Researcher: The target is an SRPBCC family protein from Alphaproteobacteria, with this sequence: MIYHEHTRSIDATPEEVWSVLGRFMHIDEFAPEVKSVDALTDGADGRGSKRRCHFENGTSLVEEVIDWQANRGYTVRLSEMAAMPLREANAGIAIEPLARGRSKVRRGMQYRVKYGPLG

The starting minibinder is: MDEDFDFEEFFEKLSLEELKEKIKELDKEIKELMKELKNGGVSDPISIKIKFDVSFARIIASLVLAKKKKRQ

Backbone model:
């Protein structure tokens, strides 16, 4: 299992951070590698919400919310990665309130690299 | 010593218009990187980490942009 993580304090409240990062179906507005998004579910965003992200290189994948906490973060499971050799892939964001209207923002990803028939 | 680059401070020192231009530069660089990863460059953990790191800087830029617009 491979992990990547970034953590940074920022001078913004959890609500301010969430006003950008919590827009689940609009990730293409702040993630330039995402060319477009198809909303696969209707209604308010939360656990079970799904999006298909189309990337600039012509590939796509599906992200399904498996945990959702408004103003605090979410976790997605990645699937339908036919052009990407990743397995068991999850990604997410977490927002921790700090003093004086600041936040600690963490972004994480974990996955397995595809191995041949034995993997 | 901690010499991590403070992206928030860097972007905050830019004017609103300068930040918008910097964002366009970042977007161009990220899109070029994504094209280089075409056809299976995604299985390489090093390339995935590079993309992950650059995307985080871009997220910080978006947060600072939102703050600047709110103050306008």
């Amino acid at each position: 299992m491979i992990y990547h993580e970034h953590t940074r304090s920022i001078d913004a409240t959890p609500e301010e951070v969430w006003s950008v990062l919590g827009r689940f179906m609009h990730i293409d507005e702040f993630a330039p590698e995402v060319k477009s998004v198809d909303a696969l579910t209707d209604g308010a965003d939360g656990r079970g919400s799904k999006r298909r992200c189309h990337f600039e290189n012509g590939t796509s994948l599906v992200e399904e919310v498996i945990d959702w906490q408004a103003n605090r973060g979410y976790t997605v499971r990645l699937s339908e990665m036919a052009a990407m050799p990743l397995r068991e892939a999850n990604a997410g964001i977490a927002i921790e309130p700090l003093a004086r209207g600041r936040s600690k923002v963490r972004r994480g990803m974990q996955y397995r690299v595809k191995y041949g028939p034995l993997g | 010593m901690d010499e991590d680059f403070d992206f928030e401070e860097f972007f905050e020192k830019l004017s609103l218009e300068e930040l918008k231009e910097k964002i366009k530069e970042l977007d161009k660089e990220i899109k070029e990187l994504m094209k280089e990863l075409k056809n299976g460059g995604v299985s390489d953990p090093i390339s995935i980490k590079i993309k992950f790191d650059v995307s985080f800087a871009r997220i910080i830029a978006s947060l600072v942009l939102a703050k600047k617009k709110k103050r306008q």

Modeller: All structures and binding effects here are computed, not measured.

Researcher: What do the binder edits Phe7Gln and Ala66Val do in the first round?

Modeller: The modelled interaction is essentially unchanged, so the starting design remains the reference, the best so far and the base for further edits. Gln7 hydrogen-bonds to target Arg8, which Phe7 only grazes, while Val66 loses alanine's faint contact with target Val20.

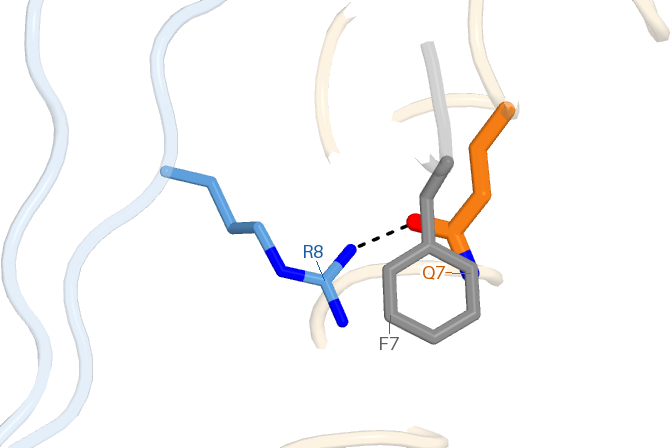
Phe7Gln beside target Arg8, with the old side chain gray, the new one orange and the target blue. Only one of the repeated predictions is pictured each time, with dashes for its possible hydrogen bonds; the discussion ignores those that don't recur across predictions.

Researcher: What about Asn39Lys with Phe52Lys?

Modeller: That is a predicted loss. Binder Asn39 has no lasting partner, but Phe52 lies against target His4, His6, Arg107 and Met109. Lysine may be unwelcome beside the positive Arg107, although the variant's placement is too uncertain to tell.

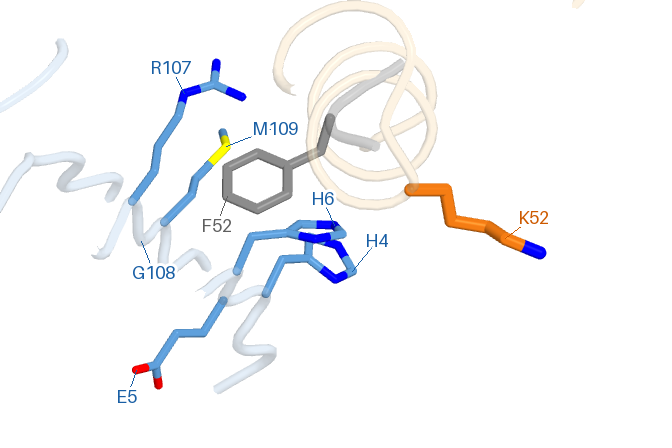
Phe52Lys overlaid on the reference pose, near target His4, His6, Arg107 and Met109.

Researcher: And Asp4Ser with Leu63Phe?

Modeller: The modelled interaction gets weaker, and no reliable binding arrangement emerges. Binder Asp4 makes no steady contact, whereas Leu63, in helix 3, nestles against target Ile10, Val17 and Val20. A rigid ring may be too bulky for that hydrophobic patch.

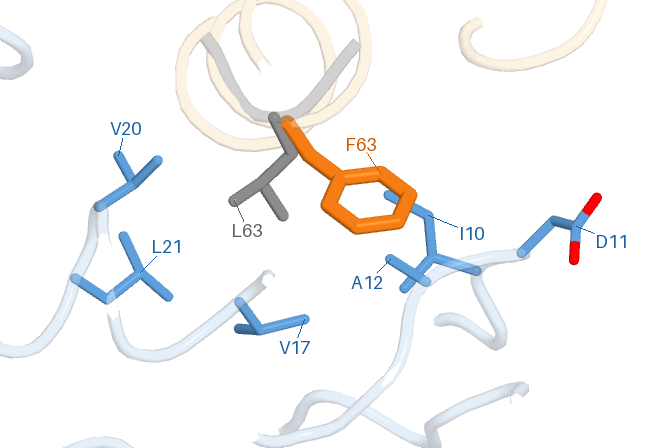
Leu63Phe overlaid on the reference pose, among target Ile10, Val17, Val20 and Leu21.

Researcher: How do Glu8Pro and Leu63Tyr fare?

Modeller: The pair is inferior by the score, with its contacts unresolved. Proline cannot keep the hydrogen bond from binder Glu8 to the backbone of target Asp11. Tyrosine brings bulk and a hydroxyl to leucine's nonpolar site, a plausible cost, though neither edit is isolated.

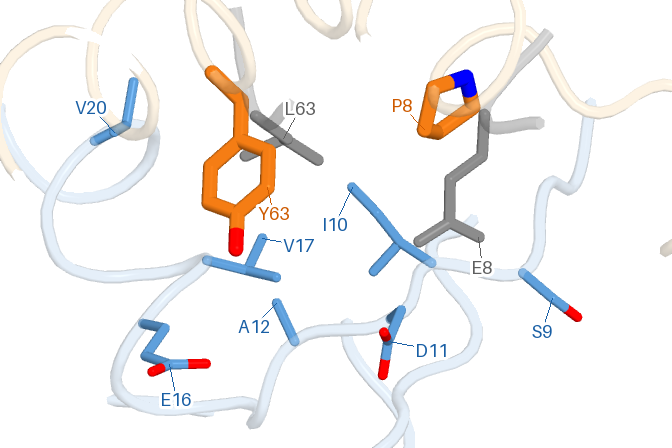
Leu63Tyr and Glu8Pro with target Ile10, Asp11, Val17 and Val20.

Researcher: What comes of Pro45Lys, Phe52Tyr and Phe56Lys together?

Modeller: A large predicted loss. In the reference, binder Pro45 rests on target Ile2 and Val113, and both phenylalanines touch target His6 and Arg107, with Phe56 also reaching Arg8. The new geometry is uncertain, but the lysines would put positive charge by a hydrophobic patch and by arginines.

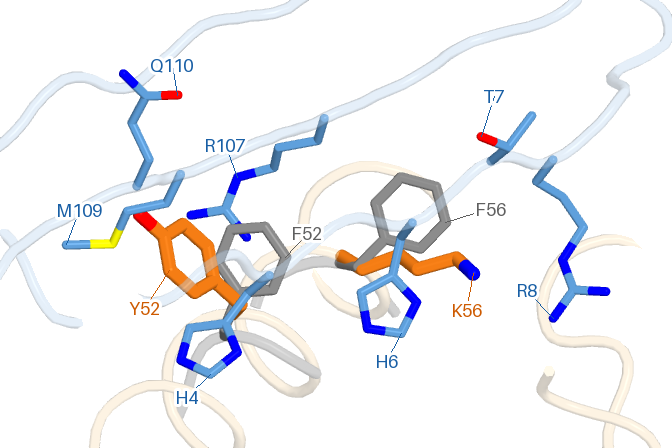
Phe52Tyr and Phe56Lys overlaid on the reference pose, near target His6, Arg8 and Arg107.

Researcher: Suppose the edits are Pro45Arg and Arg58Leu.

Modeller: Then the modelled interaction gets weaker. A long, charged residue replaces the compact Pro45, and leucine replaces an arginine that lies along target Phe30 and Pro32. Either could disturb packing, but the model cannot place this binder reliably.

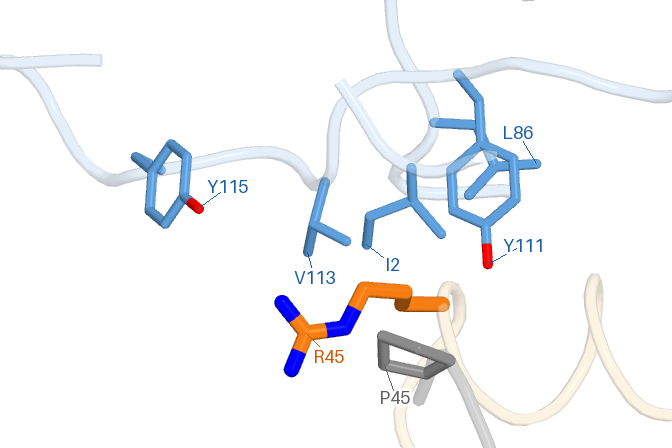
Pro45Arg overlaid on the reference pose, near target Ile2, Tyr111 and Val113.

Researcher: What about Ile30Pro, Pro45Val and Lys49Ile?

Modeller: They are inferior by the score. The original residues touch target Pro32, Ile2 with Val113, and His4, respectively. There are no trustworthy new contacts to compare, though proline could disrupt binder helix 2 because it lacks a backbone hydrogen-bond donor.

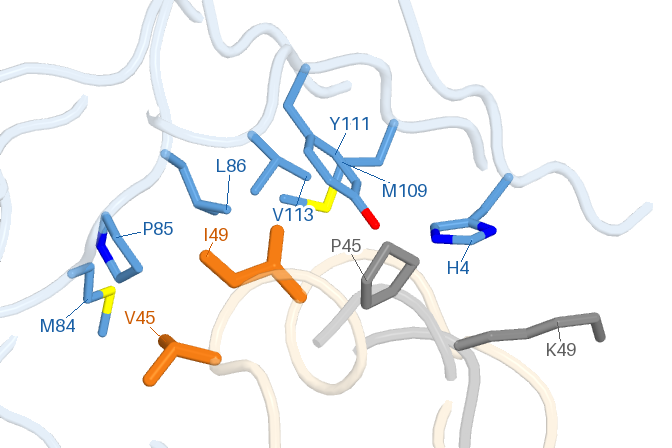
Lys49Ile and Pro45Val overlaid on the reference pose, near target His4, Tyr111 and Val113.

Researcher: And Glu8Arg with Phe52Tyr?

Modeller: Another predicted loss, so the starting design is still the reference. One edit reverses a charge near target Asp11, which looks helpful on paper; the other adds a hydroxyl to the ring lying by target Arg107 and Met109. With the binder's position in doubt, the cause stays open.

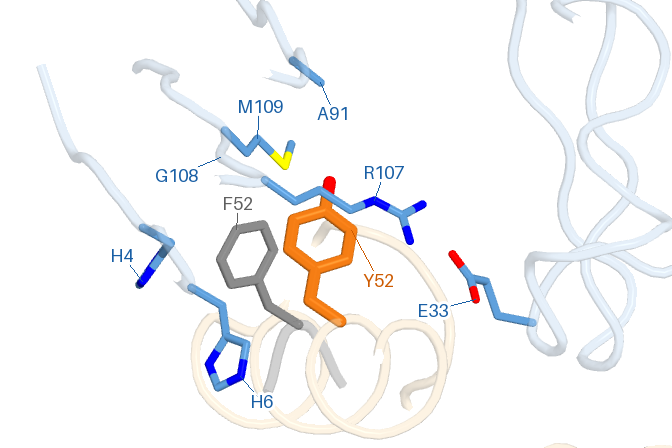
Phe52Tyr with target His4, His6, Glu33, Arg107 and Met109.

Researcher: What happens with Ser62Thr and Ala66Phe?

Modeller: The modelled interaction gets stronger, and this becomes the reference. Both original helix 3 residues merely brush the target. Now Thr62 meets target Phe30, Phe66 covers target Glu16 and Val20, and binder Leu63 also reaches target Leu21. The larger side chains probably fill spare room, although binder Arg58 loses target Phe30.

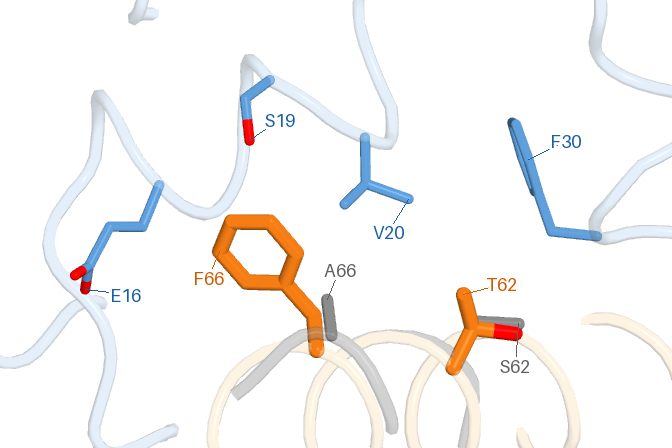
Ser62Thr and Ala66Phe with target Glu16, Ser19, Val20 and Phe30.

Researcher: How do Asp4Leu and Lys70Ala compare with that?

Modeller: They are inferior by the score and are dropped. Ala70 gives up the salt bridge to target Glu16, while Leu4, like the aspartate, finds no steady partner. The cost could lie in the missing bridge or in a greasy loop residue with no target surface to cover it.

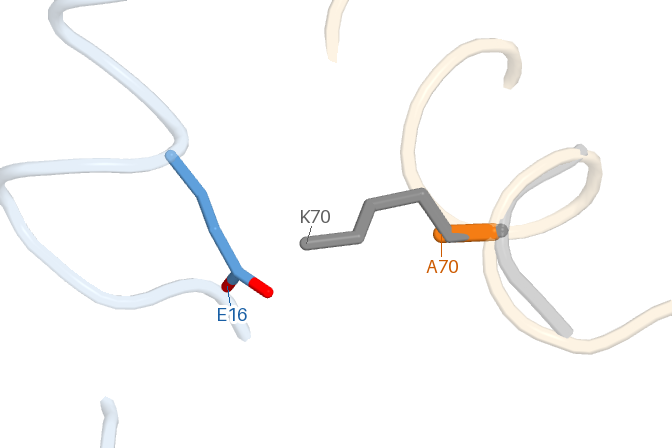
Lys70Ala beside target Glu16.

Researcher: What do Lys31Glu and Ile48Val give?

Modeller: A much weaker modelled interaction, with no dependable placement. Binder Lys31 lies against target Glu56, so glutamate there could be repelled. Binder Ile48 touches target Leu86, Met109 and Tyr111, which the shorter valine may struggle to reach.

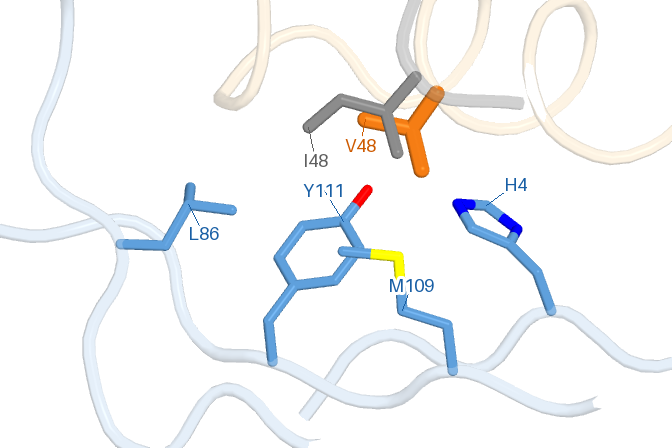
Ile48Val overlaid on the reference pose, near target Leu86, Met109 and Tyr111.

Researcher: And a round with Phe7Tyr, Gly41Pro and Lys70Arg?

Modeller: It brings a predicted loss. Tyr7 leans on target Arg8, Pro41 gains target Phe55 and Leu61, and Arg70 keeps the salt bridge. However, binder Pro45 loses target Ile2, and binder Ile48 loses target Leu86 and Met109. Stiffening the loop may shift the start of helix 3.

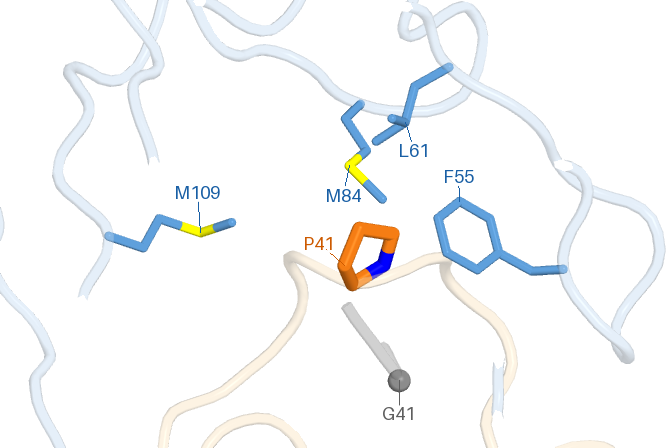
Gly41Pro near target Phe55, Leu61 and Met84, with the old binder overlaid on the new pose.

Researcher: What about Pro45Lys, Phe52Lys and Arg58Ile?

Modeller: That design is far inferior by the score, and the reference stands. Its contacts cannot be trusted, but lysines would again face the target's nonpolar Ile2 and Val113 and its positive Arg107. Replacing binder Arg58 may also disturb the contact with target Pro32.

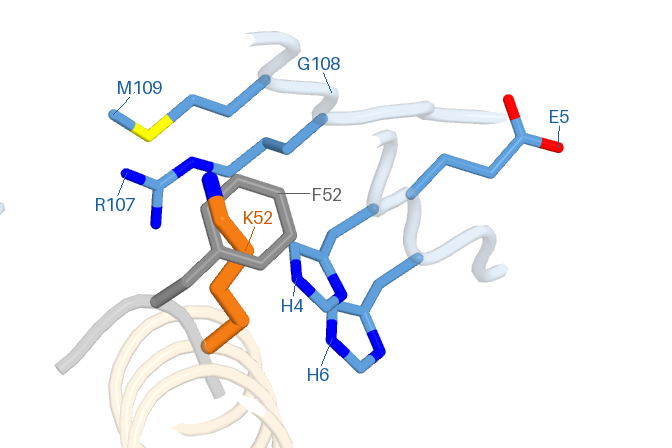
Phe52Lys with target His4, His6, Arg107 and Met109.

Researcher: How does Glu8Pro fare with Lys51Phe?

Modeller: This is a large predicted gain, and both edits enter the reference. Pro8 sits against target Arg8 instead of Ile10 and Asp11, while Phe51 touches target Glu33, as the lysine does. Binder Phe7, Lys31 and Met34 gain packing against target Arg8, Pro32 and Phe55, respectively, though binder Ile48 loses some. The binder may settle better overall, but the contacts single out neither edit.

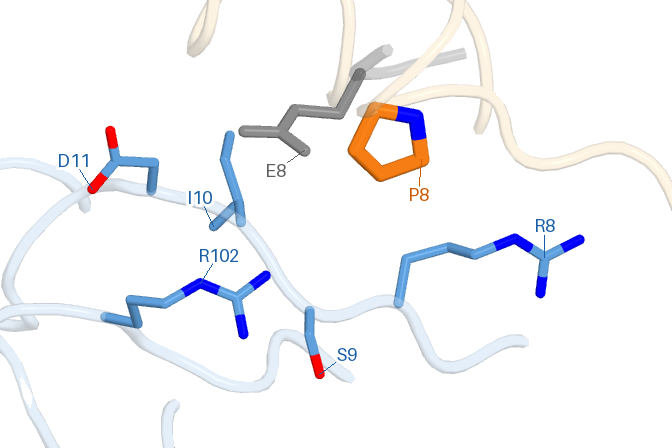
Glu8Pro with target Arg8, Ile10 and Asp11.

Researcher: What follows from Pro8Glu, Met34Phe and Ala57Ile?

Modeller: The result is superior by the score and becomes the reference. Restored Glu8 regains target Ile10 and the hydrogen bond to Asp11's backbone, so the proline is dispensable here. Phe34, in helix 2, keeps target Glu33 and Phe55 and trades Asn57 for Met84, a largely hydrophobic setting that should suit a ring. Ile57 has no steady target contact, so any contribution is probably indirect.

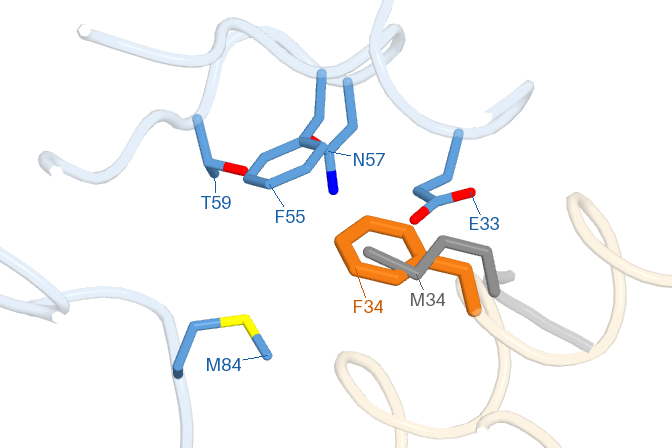
Met34Phe with target Glu33, Phe55, Asn57 and Met84.

Researcher: And Phe34Asn with Asp53Gln?

Modeller: The modelled interaction gets weaker, so neither is kept. Asn34 hydrogen-bonds to target Asn57 but abandons Phe55 and Met84. Gln53 still touches target His6, without aspartate's hydrogen bond. The new polar bonds, which compete with water, seem not to repay those losses.

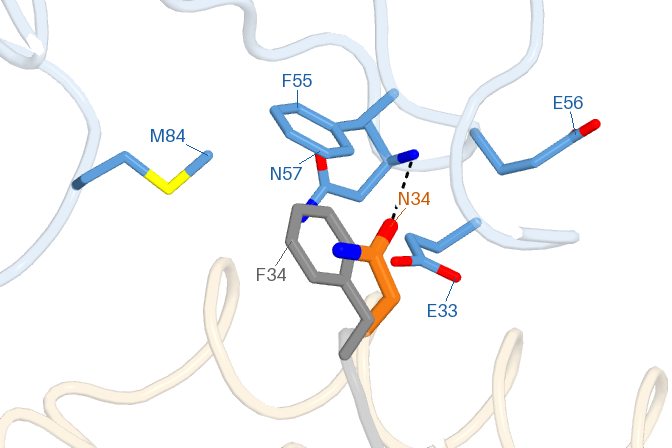
Phe34Asn with target Glu33, Phe55, Asn57 and Met84.

Researcher: What do Ile59Val and Ile60Thr do?

Modeller: They cause a large predicted loss. Binder Ile59 spans target Leu21, Phe30 and Arg107, whereas valine reaches only Leu21. Position 60 switches from target Arg8 to Ile10, and further along the helix, binder Pro45 and Lys49 lose target Ile2 and His4. Smaller side chains here may change how all of helix 3 sits.

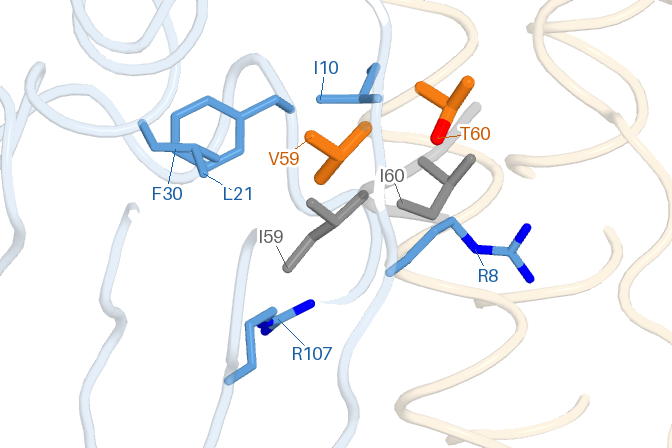
Ile59Val and Ile60Thr with target Arg8, Ile10, Leu21, Phe30 and Arg107.

Researcher: What about Ser43Gly with Phe52Gln?

Modeller: The modelled interaction gets stronger, and both are carried forward. Where Ser43 touches target Pro85, Gly43 forms a backbone-to-backbone hydrogen bond with target Lys114, perhaps allowed by glycine's flexibility. Gln52 gives up much of the ring's packing, but keeps target Met109 and hydrogen-bonds to Arg107. A neutral amide can accept a bond from arginine, which lysine's charged amine cannot, though either edit could account for the gain.

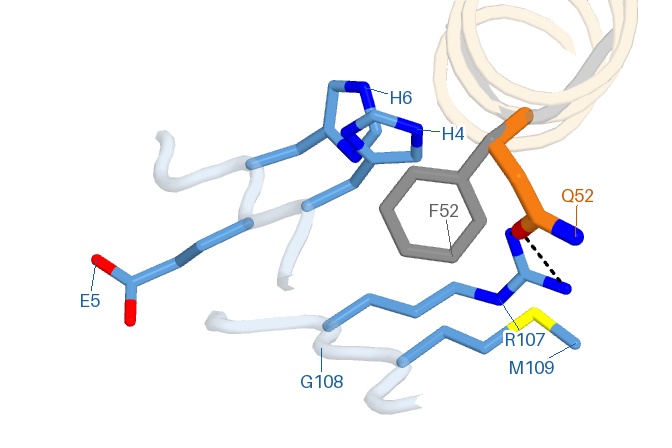
Phe52Gln with target His4, His6, Arg107 and Met109.

Researcher: And Phe5Tyr with Lys70Leu?

Modeller: They come out about level by the score, leaving the reference in place. Tyr5 preserves the backbone hydrogen bond to target Arg8, and Leu70 loses the salt bridge to target Glu16. Unless tyrosine compensates, that bridge matters little, which casts doubt on it as the reason for the loss with Asp4Leu and Lys70Ala.

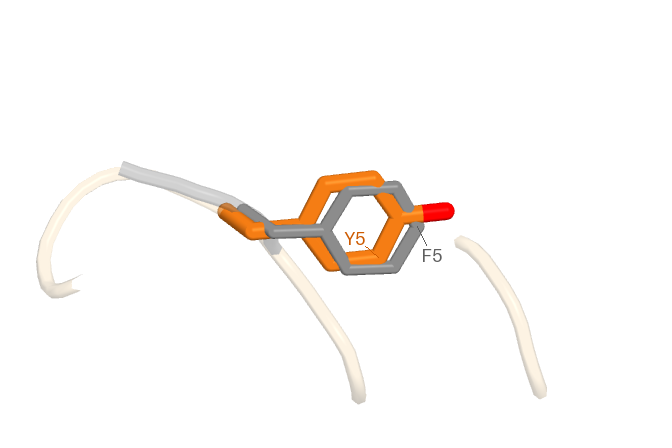
Phe5Tyr, with no target residue near enough to be drawn.

Researcher: Which design is best overall?

Modeller: The one carrying Met34Phe, Ser43Gly, Lys51Phe, Phe52Gln, Ala57Ile, Ser62Thr and Ala66Phe. It is far superior to the start by the score, and its interface is predicted with confidence. Its sequence is: MDEDFDFEEFFEKLSLEELKEKIKELDKEIKELFKELKNGGVGDPISIKIFQDVSFIRIIATLVLFKKKKRQ

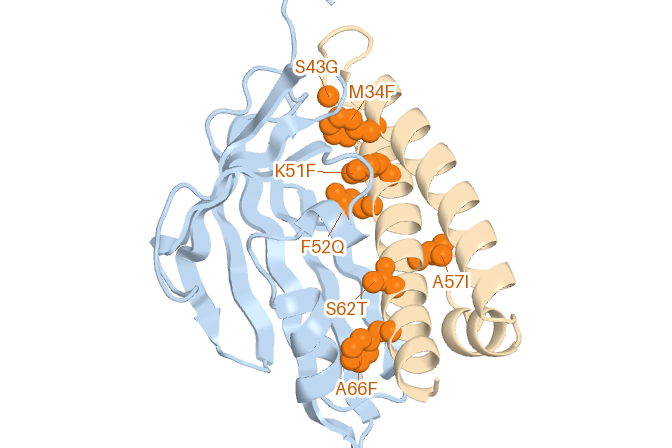
The final complex, with the target pale blue, the binder pale orange and side chains that differ from the start as orange spheres.

Researcher: What does this target want from a binder?

Modeller: The predictions favor a closely fitted hydrophobic face on helix 3. Binder Ile59, Thr62, Leu63 and Phe66 cover the target patch of Ile10, Val17, Val20, Leu21 and Phe30. Binder Phe56 and Ile60 lie against target Arg8, and Pro45 and Ile48 hold the other end against target Ile2, Val113 and Tyr111. Around target Glu33, the favored design has aromatic rings at binder positions 34 and 51, with Phe34 extending to target Phe55 and Met84.

Polar groups are favored where they have a partner: binder Gln52 with target Arg107, Asp53 with target His6, Lys31 with target Glu56, and the Gly43 backbone with target Lys114.

The predictions disfavor designs with positive charge at binder positions 45, 52 or 56, aromatic rings at 63, smaller side chains at 48, 59 and 60, glutamate at 31, asparagine at 34, or proline at 30 or 41. Every round combines edits, so each of these single-position preferences remains an inference.